The target is an IS110 family transposase from Wolbachia, possibly just one domain of it.

Target sequence: MQTNAILVIDIAKQKFDACLLVGSKKRHKVFHNNQDGFEKLVTWCNNHGAELIHLCLEATGCYSEKFYV

Starting minibinder: EPELRPGSDVMNAYLRADGETYPLRFRLSEDDSRTFLRIDDEPEVEYHPEGDPNYPPRVRAALRTAHGIFRAFAAAN

Predicted structure:
Amino acid sequence: MQTNAILVIDIAKQKFDACLLVGSKKRHKVFHNNQDGFEKLVTWCNNHGAELIHLCLEATGCYSEKFYV
Amino acid sequence: EPELRPGSDVMNAYLRADGETYPLRFRLSEDDSRTFLRIDDEPEVEYHPEGDPNYPPRVRAALRTAHGIFRAFAAAN
């Protein structure tokens, strides 16, 4: 059985927020932005049945720090 | 379409930054020893965690996080 999921990641310096949508269920969790957090994210997605993930990452936070093209 | 699953040696995703959306692709070499990155329609290059200084610091940090997530999914079964 293959379950499609949408995973939206909001990236910060030390943590990232994950929002996982599987079917009609929306789940939210915060992880440390390091290897331990990445591994826990994988386990978390698997525990909620996410087999095929459509991933979007957002780089937020300190955009006003410096101007770039 | 963006796609990520456990055990995959490729990740397609979108990165949203500064009001723009960039398609990303990370890919492992055949022996998993090297990682390659493509952003938008630019040529694929070997990815290094220290980053490419031609990218803004926020984009480099986002790419490090995306890479970490990719490797964790790639290592999963």

Every structure here, and every call on whether binding rises, falls or holds, is computed rather than measured.

## Glu3 to leucine

If glutamate 3 to leucine were the only difference from the starting binder, would binding remain the same? Yes, it is predicted to stay about the same. Glu3 sits in a binder loop against the target's Leu52, and leucine keeps that contact. Elsewhere, the binder's Arg16 loses its salt bridge to the target's Glu58. The starting design remains the running best.

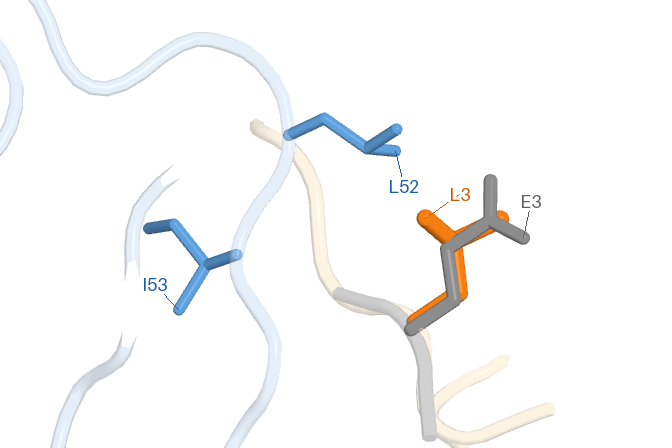
Glutamate 3 to leucine beside Leu52 and Ile53, with the old side chain gray, the new one orange and target residues blue. The close-ups each come from a single predicted structure, whose polar contacts are dashed; some don't hold up in repeat predictions, and the text doesn't count them.

## Phe73 to aspartate

What's the binding outcome of phenylalanine 73 to aspartate? No meaningful shift is predicted. From the binder's helix, Phe73 rests on a hydrophobic target patch of Val42, Cys45 and Ile53, whereas the short, charged aspartate only grazes Val42. The binder's Ile69 also loses the target's Phe38.

New contacts may compensate: the binder's Leu4 and Thr65 meet the target's Ile53 and Phe16, respectively, and its Arg58 hydrogen-bonds to the target backbone at Thr60. The mutation is not kept.

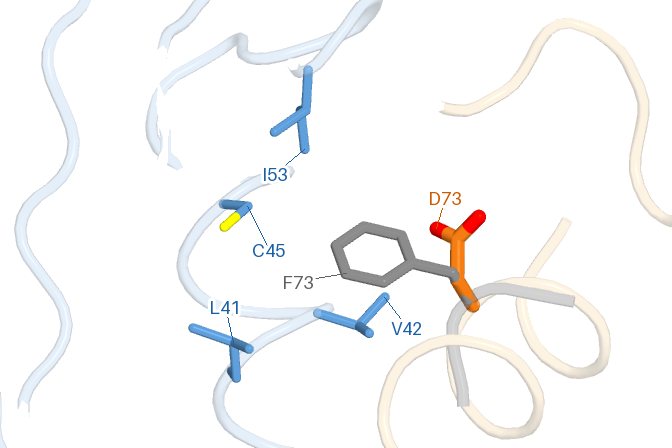
Phenylalanine 73 to aspartate, with the target's Leu41, Val42, Cys45 and Ile53.

## Tyr14 to proline

Is binding tighter, looser or the same with tyrosine 14 to proline? Tighter, by the prediction. Tyr14 lies in a binder strand, touching the target's Cys56 and making backbone hydrogen bonds to its Leu55 and Leu57. Proline, which has no backbone NH to donate, gives up the Leu55 bond and keeps the rest.

The binder's Leu15 now reaches the target's Glu58, and its Glu3 meets the target's His54. In exchange, binder Pro2 loses its hydrogen bond to His54, and binder Arg16 loses both Cys56 and the Glu58 salt bridge. Proline's rigid ring may hold the strand in a shape that fits better overall. This mutant becomes the running best.

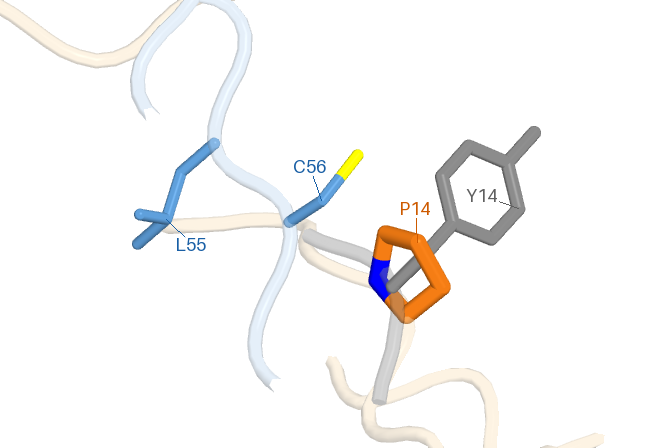
Tyrosine 14 to proline, with the target's Leu55 and Cys56.

## Glu3 to leucine, alongside Pro14

Does glutamate 3 to leucine strengthen or weaken the complex now that Pro14 is in place? It strengthens the modelled complex. In this background, Glu3 lies along the target's Leu52, Ile53 and His54 and hydrogen-bonds to the histidine. Leucine gives up that bond but touches the same residues.

With the loop more closely engaged, a greasy side chain may suit this largely nonpolar stretch better than a charge does. A mutation that was neutral earlier can help once its surroundings change. The running best now carries Leu3 and Pro14.

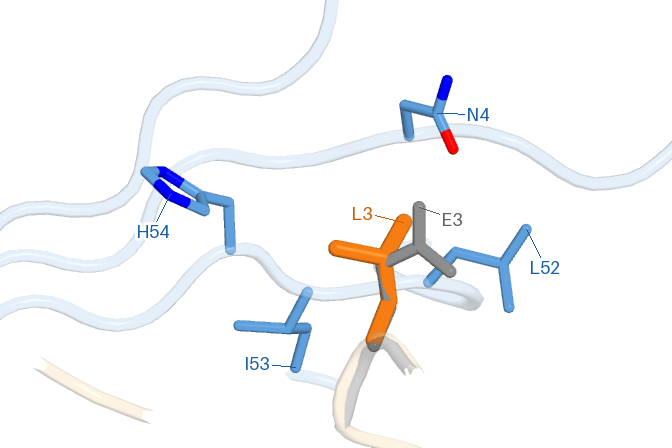
Glutamate 3 to leucine, with the target's Asn4, Leu52, Ile53 and His54.

## Phe73 to tyrosine

How would phenylalanine 73 to tyrosine change the interaction with the target? It is predicted to weaken it greatly. Tyrosine still touches the target's Val42 and Ile53 but loses Cys45. The binder shifts, and its Leu3 comes away from Ile53.

Since aspartate is tolerated here, polarity alone is an unlikely explanation. More plausibly, the added hydroxyl makes the ring too long to sit where phenylalanine does. Phe73 stays.

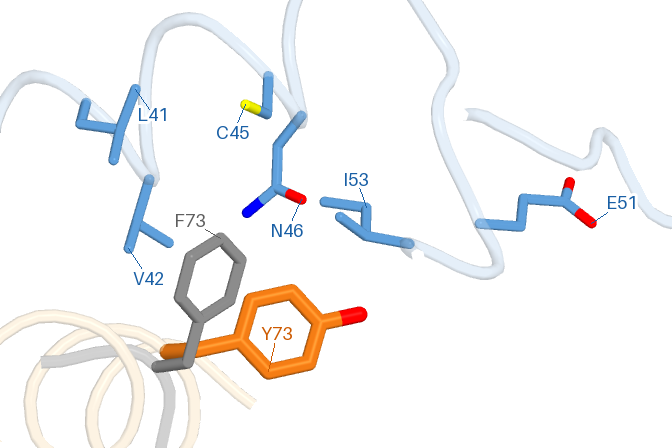
Phenylalanine 73 to tyrosine, among target residues including Val42, Cys45 and Ile53.

## Pro14 to valine

Is binding lost with proline 14 to valine? Yes, predicted binding declines. Valine usually suits a strand, and it restores the backbone hydrogen bond to the target's Leu55 while keeping the one to Leu57. However, it loses the target's Cys56, which the binder's Arg16 picks up, and the binder's Leu15 leaves the target's Glu58. The regained bond is apparently worth less than the arrangement around proline, so Pro14 stays.

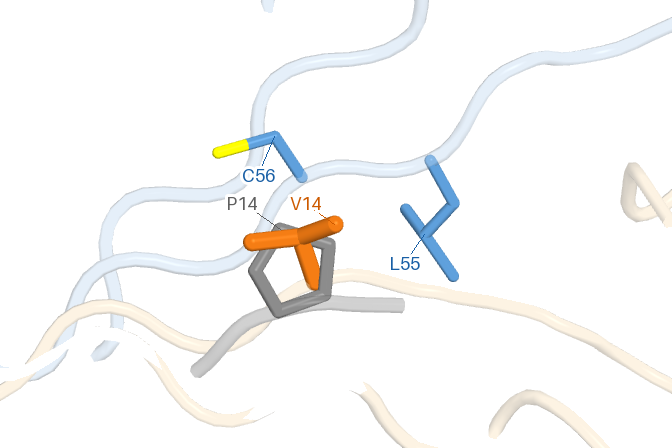
Proline 14 to valine, with the target's Leu55 and Cys56.

## Pro14 to leucine

If proline 14 to leucine were the only difference from the running best, would binding remain the same? No, it is predicted to fall sharply. Leucine keeps the target's Cys56 and bonds to the backbone of its Leu55 and Leu57. The binder's Arg16 even recovers Cys56 and its salt bridge to the target's Glu58.

As with tyrosine and valine here, the binder's Leu15 does not touch Glu58, hinting that proline helps position its neighbor. The contacts don't explain the size of the drop. Proline is retained.

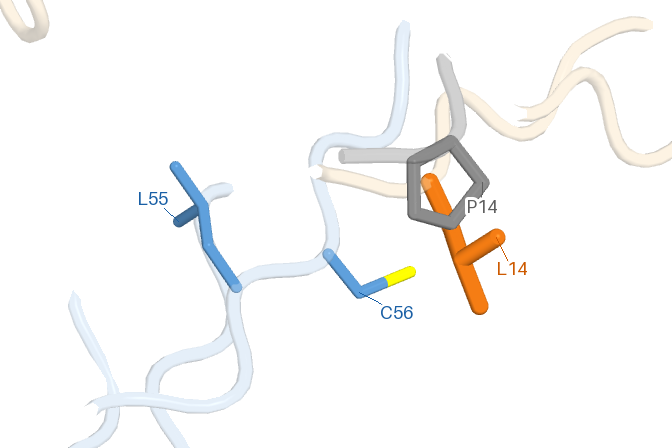
Proline 14 to leucine, with the target's Leu55 and Cys56.

## Ala13 to serine

What happens to binding with alanine 13 to serine? A large reduction is predicted. Ala13, on the binder's strand, sits against the target's Leu55. Serine finds no lasting contact, and the binder adopts a different pose. The change adds only a hydroxyl, but burying one against a hydrophobic side chain without a hydrogen-bond partner is probably costly. The running best keeps Ala13.

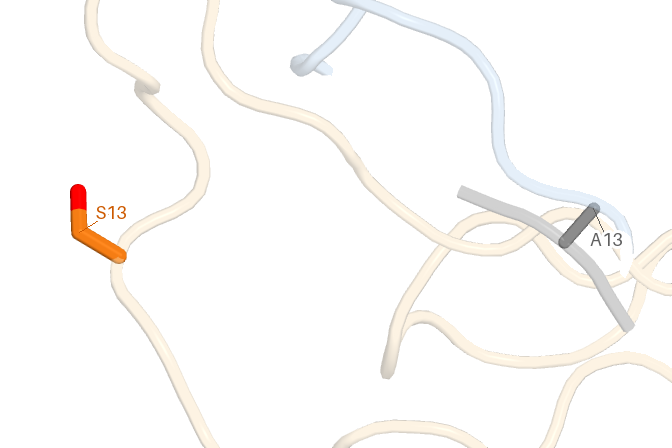
Alanine 13 to serine, with the old binder overlaid on the new pose and no target residue near enough to draw.

## Ala62 to phenylalanine

What's the verdict on alanine 62 to phenylalanine: tighter, looser or the same? Much looser, in the prediction. Ala62, in the binder's helix, only brushes the target's Ile11 and Ala59. Phenylalanine presses against both and also reaches the target's Leu57 and Phe67.

The binder shifts as well. Its Leu4 gains the target's Leu55, its Leu15 trades the target's Glu58 for Phe67, and its Arg58 leaves Ala59. The large ring seems to act as a wedge, making contacts at the expense of the wider fit. Ala62 stays.

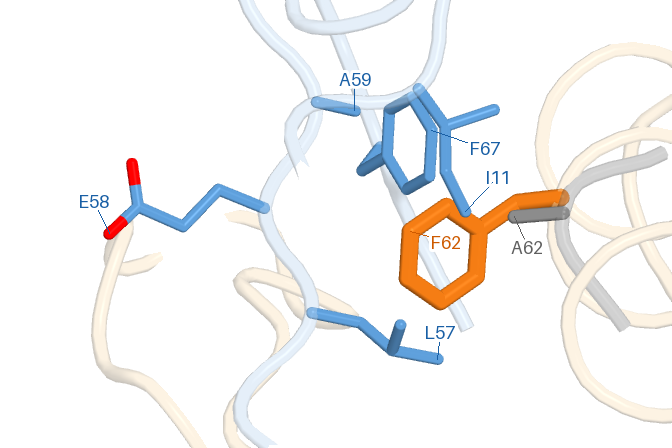
Alanine 62 to phenylalanine, with the target's Ile11, Leu57, Glu58, Ala59 and Phe67.

## Ile69 to valine

Does isoleucine 69 to valine strengthen or weaken the complex? Neither, as computed. Ile69 extends from the binder's helix onto the target's Phe38 and Leu41. Valine holds both and adds the target's Ile9. It is a carbon smaller but similarly branched and hydrophobic, which likely lets it do the same job. With no clear gain, the running best keeps isoleucine.

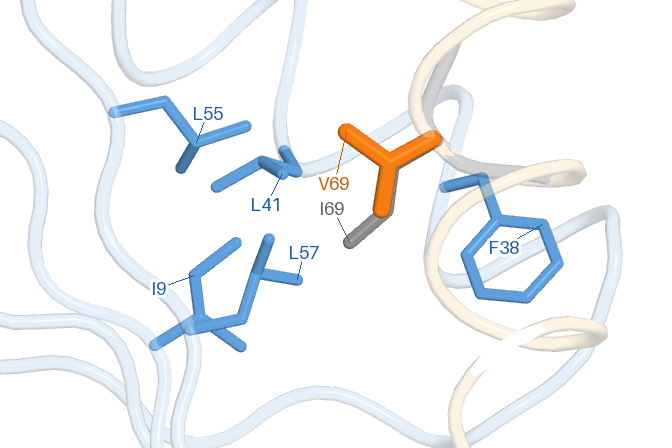
Isoleucine 69 to valine, among target residues including Ile9, Phe38 and Leu41.

## Ala72 to isoleucine

How would alanine 72 to isoleucine change the interaction? It is expected to weaken it severely. Ala72 sets its methyl group against the target's Phe38, helix to helix. With isoleucine, the binder cannot be placed on the target with confidence, so there are no reliable new contacts to read. One possibility is that the branched side chain needs more room than the helices leave. The mutation is dropped.

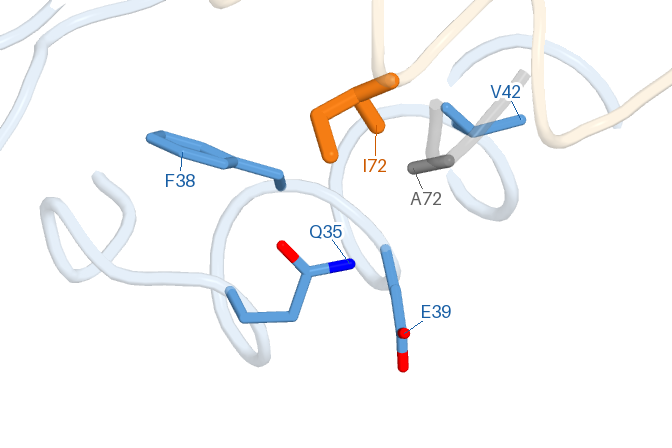
Alanine 72 to isoleucine, with the target's Gln35, Phe38, Glu39 and Val42.

## Leu15 to glutamate

Is binding lost with leucine 15 to glutamate? Yes, computed binding declines steeply. Leu15, on the binder's strand, lies against the target's Leu57 and Glu58. The mutant sits differently on the target, with glutamate touching Tyr68 there instead. A negative charge is probably unwelcome beside both a hydrophobic leucine and another acid. Leu15 is retained.

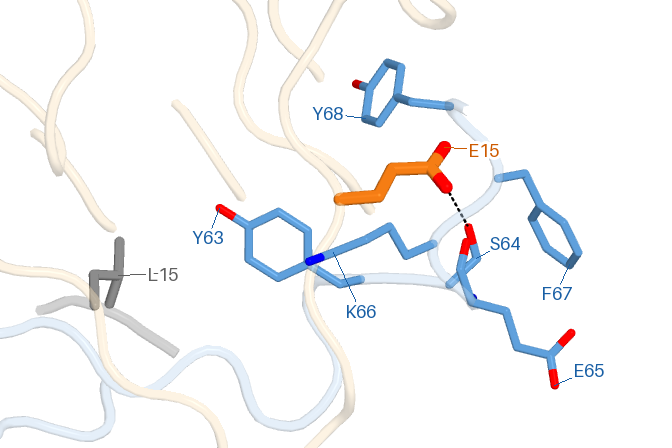
Leucine 15 to glutamate, with the old binder overlaid on the new pose and target residues Tyr63 through Tyr68.

## Ala72 to lysine

If alanine 72 to lysine were the only change to the running best, would binding hold steady? No, a large decrease is predicted. Lysine keeps alanine's contact with the target's Phe38 and adds a hydrogen bond to its Gln35, plus packing and a salt bridge with its Glu39.

These attractive contacts, though, belong to a different pose. Taken with the isoleucine result, this suggests that the original fit needs a small residue here. Ala72 stays.

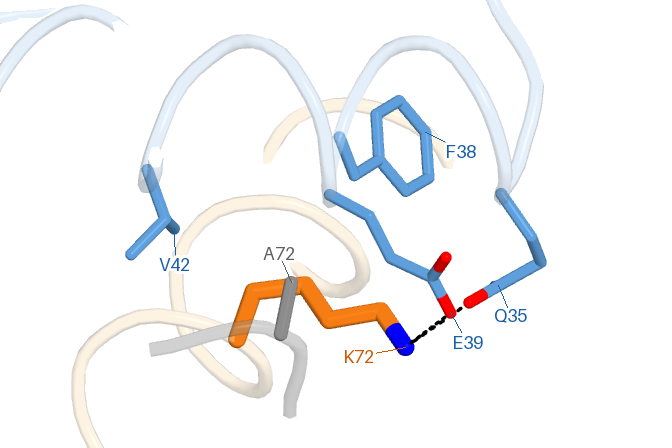
Alanine 72 to lysine, with the target's Gln35, Phe38, Glu39 and Val42.

## Ile69 to phenylalanine

What's the binding outcome of isoleucine 69 to phenylalanine? A steep predicted reduction. Where isoleucine nestles against the target's Phe38 and Leu41, phenylalanine makes no consistent contact. The binder moves, pulling its Leu3 off the target's Ile53 and its Phe73 off the target's Cys45. Since valine is tolerated, the site seems to need a compact hydrophobic group, with too little space for a ring. Ile69 is kept.

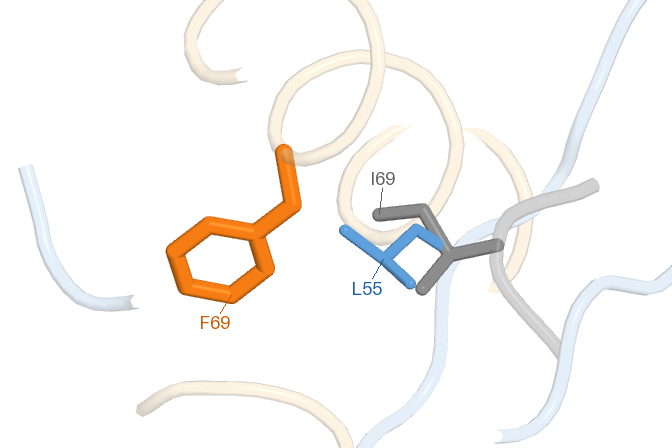
Isoleucine 69 to phenylalanine, with the old binder overlaid on the new pose and the target's Leu55.

## Arg58 to glutamate

Does arginine 58 to glutamate leave binding tighter, looser or the same? Looser, as modelled. Arg58, in the binder's helix, leans on the target's Ala59, while glutamate has no stable partner on the target. The shorter side chain may fail to reach, or its negative charge may sit poorly near the target's Glu58. This mutant cannot separate length from charge. Arg58 stays.

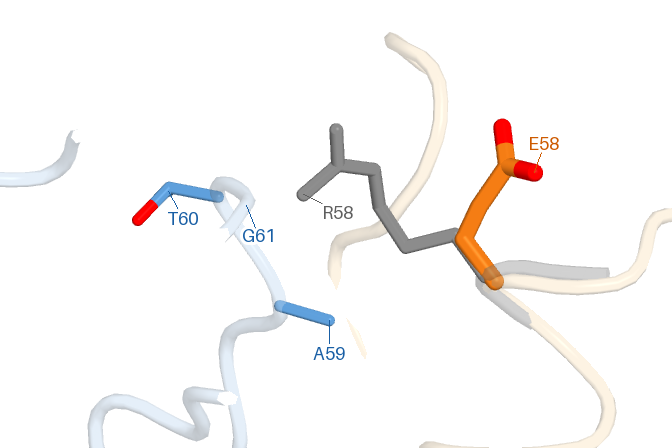
Arginine 58 to glutamate, with the target's Ala59, Thr60 and Gly61.

## Leu4 to glycine

Does leucine 4 to glycine strengthen or weaken the complex? It weakens the predicted complex. Leu4, in a binder loop, makes a backbone hydrogen bond with the target's Ile53, and glycine preserves it. The binder's Phe73 even gains a contact with the target's Leu7, so the contacts don't account for the decline. Glycine may make the loop more flexible and costlier to hold in place. Leu4 is retained.

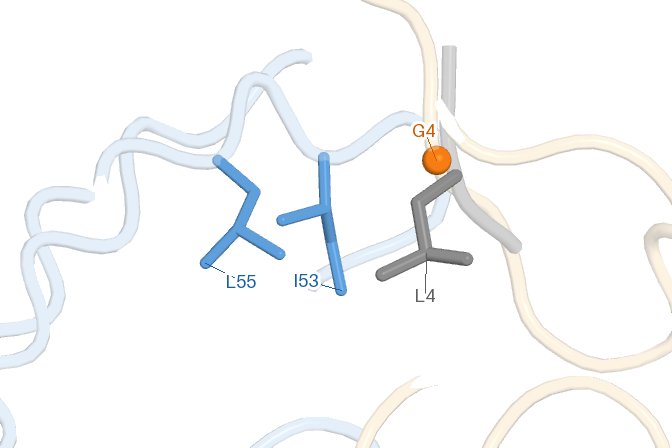
Leucine 4 to glycine, with the target's Ile53 and Leu55.

## What the predictions favor

The best design overall combines tyrosine 14 to proline with glutamate 3 to leucine. It is predicted to bind far better than the start, and its interface is modelled with confidence.

Final sequence: EPLLRPGSDVMNAPLRADGETYPLRFRLSEDDSRTFLRIDDEPEVEYHPEGDPNYPPRVRAALRTAHGIFRAFAAAN

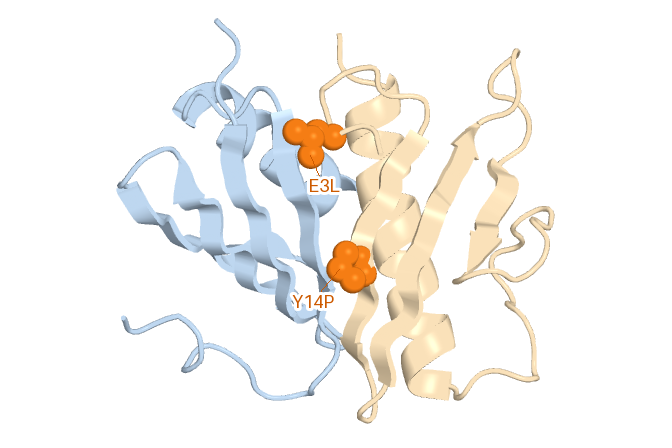
The final complex, with the target pale blue, the binder pale orange and the changed side chains, Leu3 and Pro14, as orange spheres.

The predictions favor a binder whose loop and strand follow the target from Leu52 to Ala59, anchored by backbone hydrogen bonds from binder positions 4, 14 and 16. Proline is the best residue tried at 14, and with it in place, leucine beats glutamate at 3. Small, nonpolar Ala13 and hydrophobic Leu15 meet the target's Leu55 and Leu57. Avoid serine at 13, glutamate at 15 and glycine at 4.

On the binder's helix, the predictions mainly reward the right size. They favor alanine at 62 and 72, and isoleucine or valine at 69 against the target's Phe38 and Leu41. Phe73 covers the target patch around Val42, where aspartate is tolerated but tyrosine is not. Arginine is preferred to glutamate at 58, while Thr65, never mutated, hydrogen-bonds to the target's Asn33. Above all, avoid extra bulk at binder positions 62, 69, 72 and 73, where every larger side chain tried sharply lowers predicted binding, even when it makes new contacts.